# A nanobody against a helical bundle from Microbacterium

The target is a Microbacterium protein containing a three-helix bundle dimerization domain, and the sequence here may cover just one domain.

Target sequence: MSATNPHDEYEALLYATERLLRRFPDVAEEAILQLIAGEVATFDHAKFRDYVPVLVEGRVRRQLQRTARGTAADTLLAS

The binder is a nanobody (VHH) of 125 residues, numbered sequentially rather than by an antibody scheme.

Starting binder: QVQLVESGGGLVQAGGSLRLACIASGRTSNIFVMAWFRQAPGKEREFVAAIITIIGSTYYGESVKGRFTISRDNAKNTVYLQMNRLKPEDTAVYFCAAGNNVSKREILSGGGYFWGQGTQVTVSS

Structure prediction before any mutation:
Amino acid sequence: MSATNPHDEYEALLYATERLLRRFPDVAEEAILQLIAGEVATFDHAKFRDYVPVLVEGRVRRQLQRTARGTAADTLLAS
Amino acid sequence: QVQLVESGGGLVQAGGSLRLACIASGRTSNIFVMAWFRQAPGKEREFVAAIITIIGSTYYGESVKGRFTISRDNAKNTVYLQMNRLKPEDTAVYFCAAGNNVSKREILSGGGYFWGQGTQVTVSS
């Protein structure tokens, strides 16, 4: 099913959210939700929205994987 | 760039019920929290209820817990506030609020929201 319908995009984001919460149980739910909200905002003006939930999930997952490896924490401490 | 329109307010006798609705329009893709606040004459604005729209988690103020229920329409940017067992002290202007900060502190504080114009609820004894 295409994600161009707002209802379909919302459901896809719901499932993406559930997958991320399950995959990163040691990360606070609030933090994951805030990352998802921030990434959705980057697509606010996108004309072609079919892959927005997939792209959001991928971006949040990669960011969480980097943080789990300690790279983001080291960078923040250095600044 | 988000417009919020409340409806469903009115006059009701103590013990009665009302259902408020808030419809969000405009740039709604960034709305992750919808909430209700209320303000009685001469009082500070008070948190009533909130819902995190993606996961359905809800929060309630102590004075309304067990009597009010916040819910959303799965297909729409609409939230409802079902108000049961209304008391005269529930009399206030009820404001819909929408935002994207999902931390509990920010949800309860009322900062960082877009606001509706409000709908009057009057509970007579």

The target's site is mostly helical, with one stretch running from P6 to T17 and another from E29 to A41, and it extends to the loop residues D44, H45 and R49. Every structure and binding effect below is a prediction, however plausible, and none has been measured. Each step is compared with the baseline, the best design up to that point.

## The binder's loops along the E30–Q34 helix

Step 1 makes the change S103R in CDR3, and predicted binding is unchanged. The serine only grazes the target's E30 and Q34. Arginine could in principle pair with the glutamate, but the variant has no reliable pose to show this, and the baseline stands.

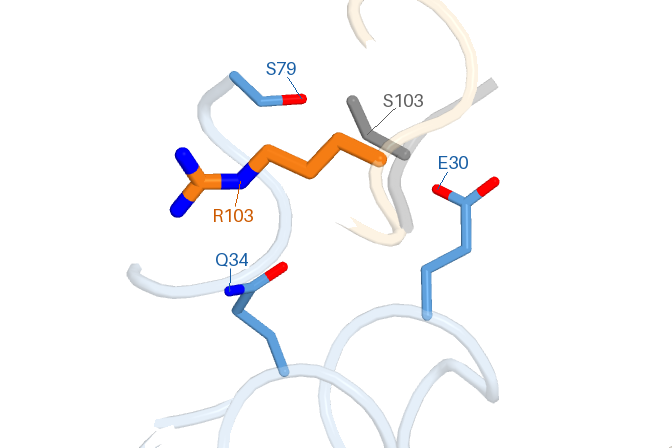
S103R near the target's E30 and Q34, with the old side chain in gray, the new one in orange and target residues in blue. Throughout, dashed lines are the polar contacts of just the one model drawn; a bond that most other predictions lack is treated as absent in the text.

Step 2 combines S29G in CDR1 with I55V in CDR2, giving a poorer predicted binder. In the baseline, S29 hydrogen-bonds to the target's D44 and I55 rests against its L33. Glycine removes a hydroxyl and valine shortens a nonpolar side chain. Either might matter, but the pair cannot be separated and the variant's pose is uncertain.

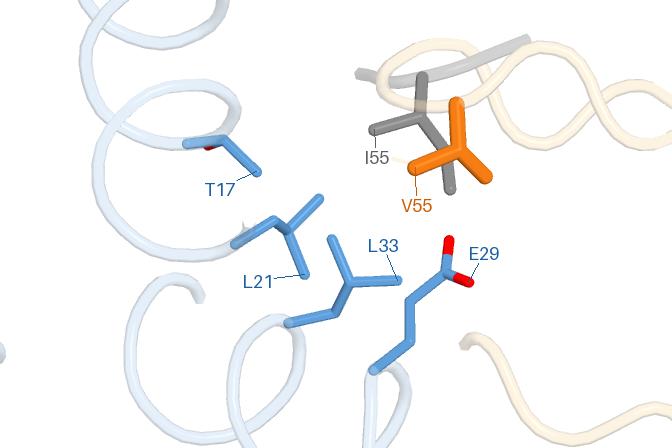
I55V with the target's T17, L21, E29 and L33.

Step 3, N101L/S103K in CDR3, leaves predicted affinity level. Leucine skims the target's Q34 just as asparagine does. Lysine settles against E30, and the binder's R27 gains a hydrogen bond to the backbone of D44. These added contacts bring no net benefit, so neither change is kept.

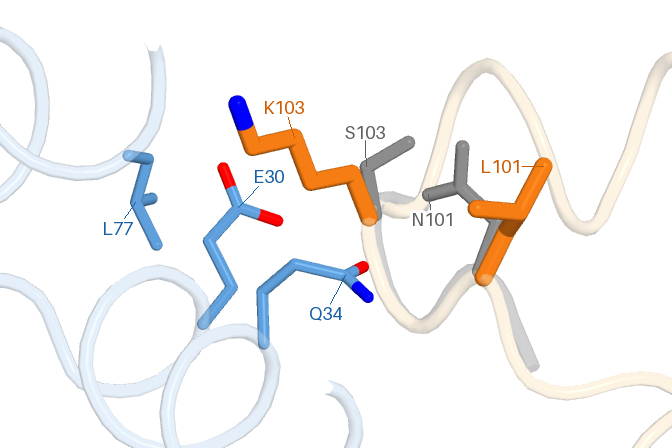
N101L/S103K with the target's E30, Q34 and L77.

Step 4 tries N101R alone, which is expected neither to help nor to hurt. Arginine also makes only glancing contact with the target's Q34. Polar, nonpolar and charged side chains all remain marginal here, suggesting that position 101 contributes little.

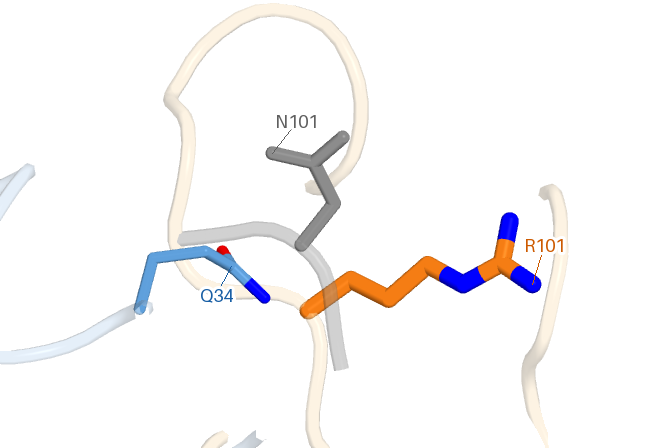
N101R beside the target's Q34.

In step 5, V102K in CDR3 underperforms in silico. The valine lies against the target's L33 and Q34, and its backbone hydrogen-bonds to Q34. A long, charged lysine probably suits this close, partly nonpolar spot badly, though no dependable pose confirms it. Valine stays.

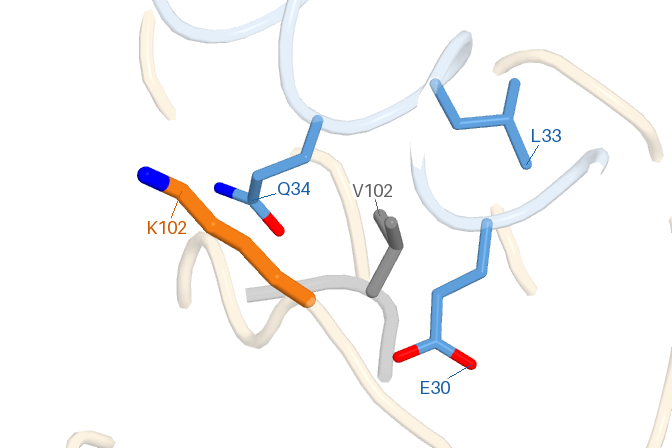
V102K placed on the baseline's pose, with the target's E30, L33 and Q34.

## CDR1 and the D44 loop

Step 6 introduces N30V in CDR1, and predicted binding holds steady. Asparagine sits against the target's A41, whereas valine just brushes D44. The A41 contact appears dispensable, and the starting design remains the baseline.

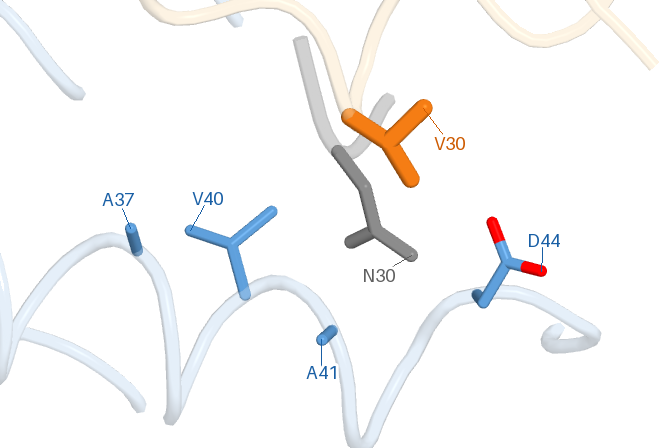
N30V with the target's A37, V40, A41 and D44.

Step 7 pairs S29W in CDR1 with T53M in CDR2, and the result is a better predicted binder. Tryptophan keeps a hydrogen bond to the target's D44 and also lies against R49, whose long, positive side chain is a natural partner for an aromatic ring. Position 53 gives up its backbone hydrogen bond to the target's Y10 and now hardly meets it, while the backbone of the binder's I31 gains such a bond.

The added surface on R49 is a plausible source of the gain, but neither change is tested alone. Both enter the baseline.

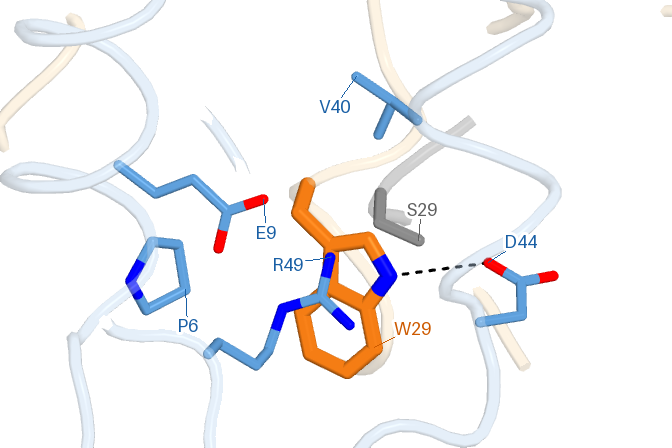
S29W with the target's P6, E9, V40, D44 and R49.

With step 8, R27I in CDR1, predicted affinity is far lower. The arginine forms a salt bridge with the target's D44, which isoleucine cannot replace. No reliable pose emerges for the variant, but losing this charge pair is the likely cause. R27 is retained.

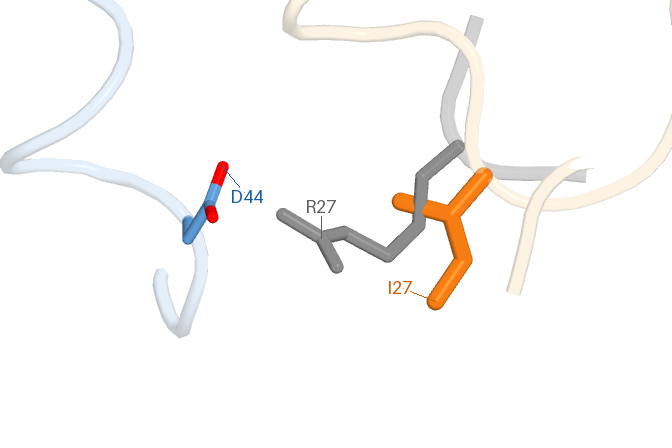
R27I placed on the baseline's pose, beside the target's D44.

Step 9 changes two CDR1 neighbors, N30G/I31M, and predicted binding is sharply reduced. In this baseline, N30 hydrogen-bonds to the target's D44 and the I31 backbone to Y10. Glycine removes the amide and adds flexibility, while methionine replaces a branched side chain that may help shape the loop. With two changes and no clear pose, the cause remains open, and both are dropped.

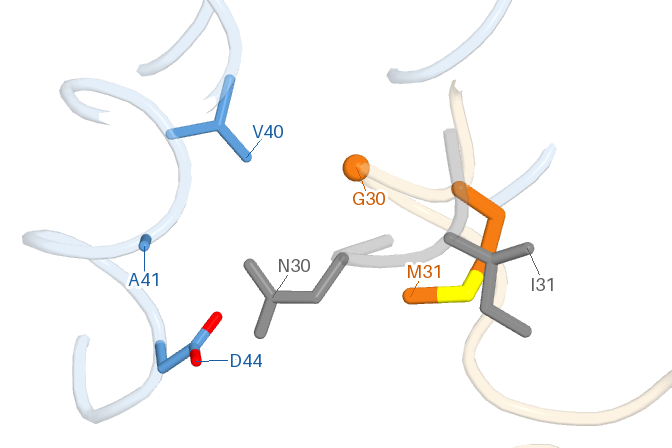
N30G/I31M with the target's V40, A41 and D44.

## Around E30 and L33

Step 10, S103Y in CDR3, outperforms the baseline in silico. Where serine scarcely reaches the target's E30 and Q34, tyrosine lies across both and A31 as well. Its broad ring can cover the small alanine and the carbon stems of the polar residues, while its hydroxyl tolerates water. This fuller coverage probably explains the gain, and Y103 is carried forward.

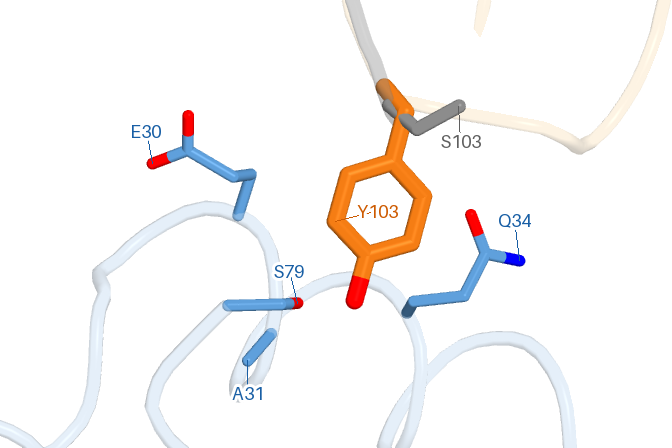
S103Y with the target's E30, A31 and Q34.

Step 11 makes I55T in CDR2, and predicted binding is improved. Threonine keeps the contact with the target's L33, and the neighboring binder residue I54 now reaches L33 too. The binder's F32 meanwhile loses touch with I36.

A smaller, more polar residue may let CDR2 settle differently, although the contacts do not establish why. Valine at this position in step 2 came with S29G, so it cannot tell us whether size or the hydroxyl matters. T55 joins the baseline.

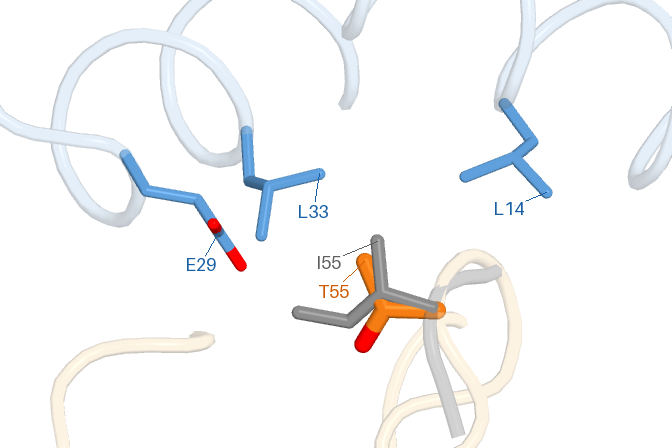
I55T with the target's L14, E29 and L33.

Step 12 is K104R in CDR3, an equally good predicted binder. Both side chains are positive, and both stay at the fringe of the target's E30. Exchanging one for the other adds no real contact, and lysine remains.

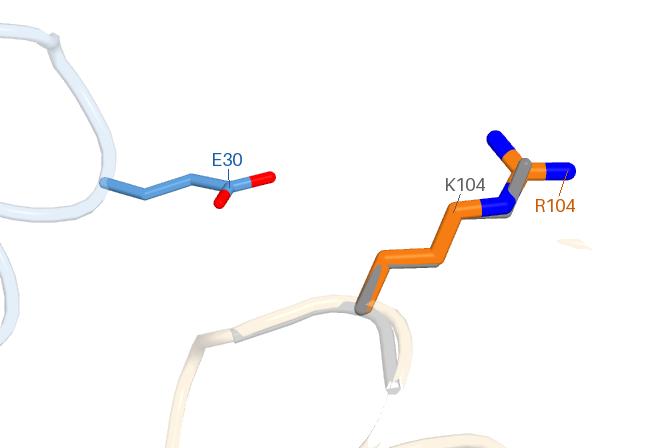
K104R beside the target's E30.

Step 13, Y103K in CDR3, is expected to hurt. Lysine still meets the target's E30 and Q34 but leaves A31, and the binder's V102 loses its contact with E30. Together with steps 1 and 3, this suggests that position 103 benefits more from covering the helix than from offering a positive charge to the glutamate. Tyrosine stays.

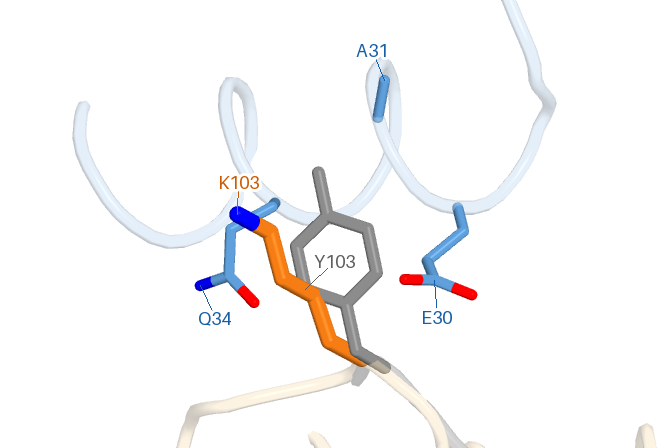
Y103K with the target's E30, A31 and Q34.

## The CDR1 edge of the interface

Step 14 tries R27G in CDR1, a much poorer predicted binder. The baseline arginine holds the target's D44 through both a salt bridge and a hydrogen bond to its backbone. Glycine has no side chain for either, and the variant cannot be placed with confidence. Since bulky isoleucine also fares badly, the need seems to be for arginine's charge and hydrogen bonding rather than mere size.

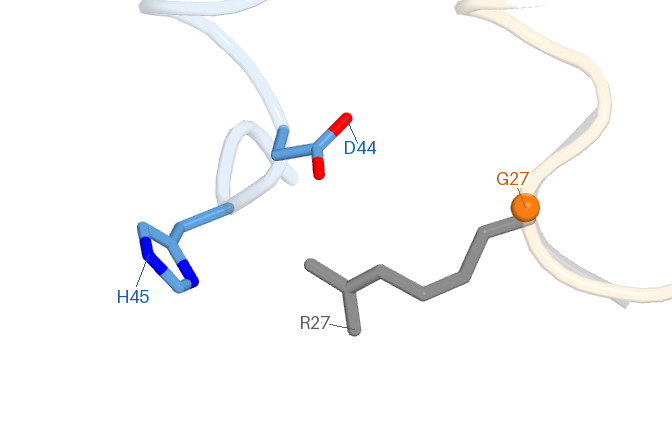
R27G placed on the baseline's pose, with the target's D44 and H45.

After step 15, N30Y in CDR1, predicted affinity is about the same. Position 30 trades its hydrogen bond to the target's D44 for contact with A41, and R27 loses its bond to the D44 backbone. Elsewhere, the binder's F32 regains I36 and its I54 meets Y10. The gains and losses may cancel, and N30 is kept.

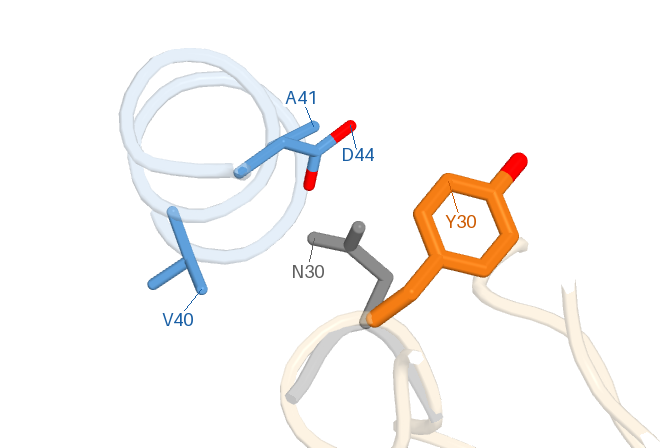
N30Y with the target's V40, A41 and D44.

Step 16 combines R27L/W29Q in CDR1 and underperforms heavily in silico. Leucine cannot make arginine's bonds to the target's D44, and glutamine lacks the ring that lies against R49. The variant has no trustworthy pose. The earlier changes at position 27 suggest that losing arginine could be enough, so the cost of W29Q is unknown. Neither change is adopted.

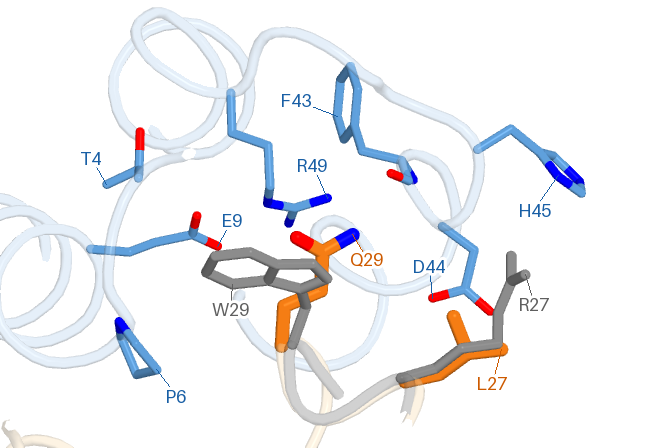
R27L/W29Q placed on the baseline's pose, with the target's P6, E9, D44, H45 and R49.

## The assembled interface

The best design is the baseline reached in step 11, carrying S29W/T53M/I55T/S103Y. It is a far better predicted binder than the start, and its interface is modelled with moderate confidence.

Final binder: QVQLVESGGGLVQAGGSLRLACIASGRTWNIFVMAWFRQAPGKEREFVAAIIMITGSTYYGESVKGRFTISRDNAKNTVYLQMNRLKPEDTAVYFCAAGNNVYKREILSGGGYFWGQGTQVTVSS

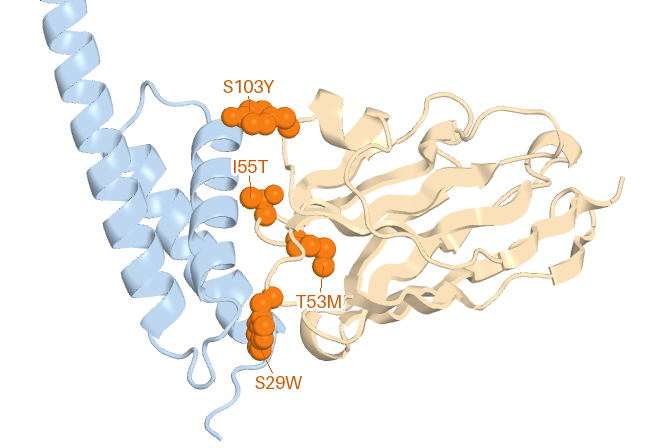
The final complex, with the target in pale blue, the binder in pale orange and side chains that differ from the start as orange spheres.

## What this target wants

The predictions favor a binder that meets the target's D44 with arginine at position 27, the clearest requirement seen here. Nearby, they favor W29 against R49 together with M53, which lies on Y10 in the final model, though these two earn their place only as a pair.

Along the helices, the favored designs offer mostly nonpolar surface. The binder's F32 covers the target's A37 and V40, and its I54 covers L13, L14 and L33, although neither position is varied. Position 55 does better with a small threonine than with isoleucine against L33. CDR3 supplies a compact valine at 102 and an aromatic tyrosine at 103 across E30, A31 and Q34. Backbone hydrogen bonds complete the fit, from the binder's I31 to Y10 and from its N100 and V102 to Q34.

Position 30 accepts valine or tyrosine, 101 accepts leucine or arginine, and 104 accepts arginine, all without predicted gain. The predictions argue against replacing R27, against lysine in place of V102 or Y103, and against the pairs S29G/I55V and N30G/I31M. Near the target's E30, they reward a side chain that covers the helix over one that simply brings the opposite charge.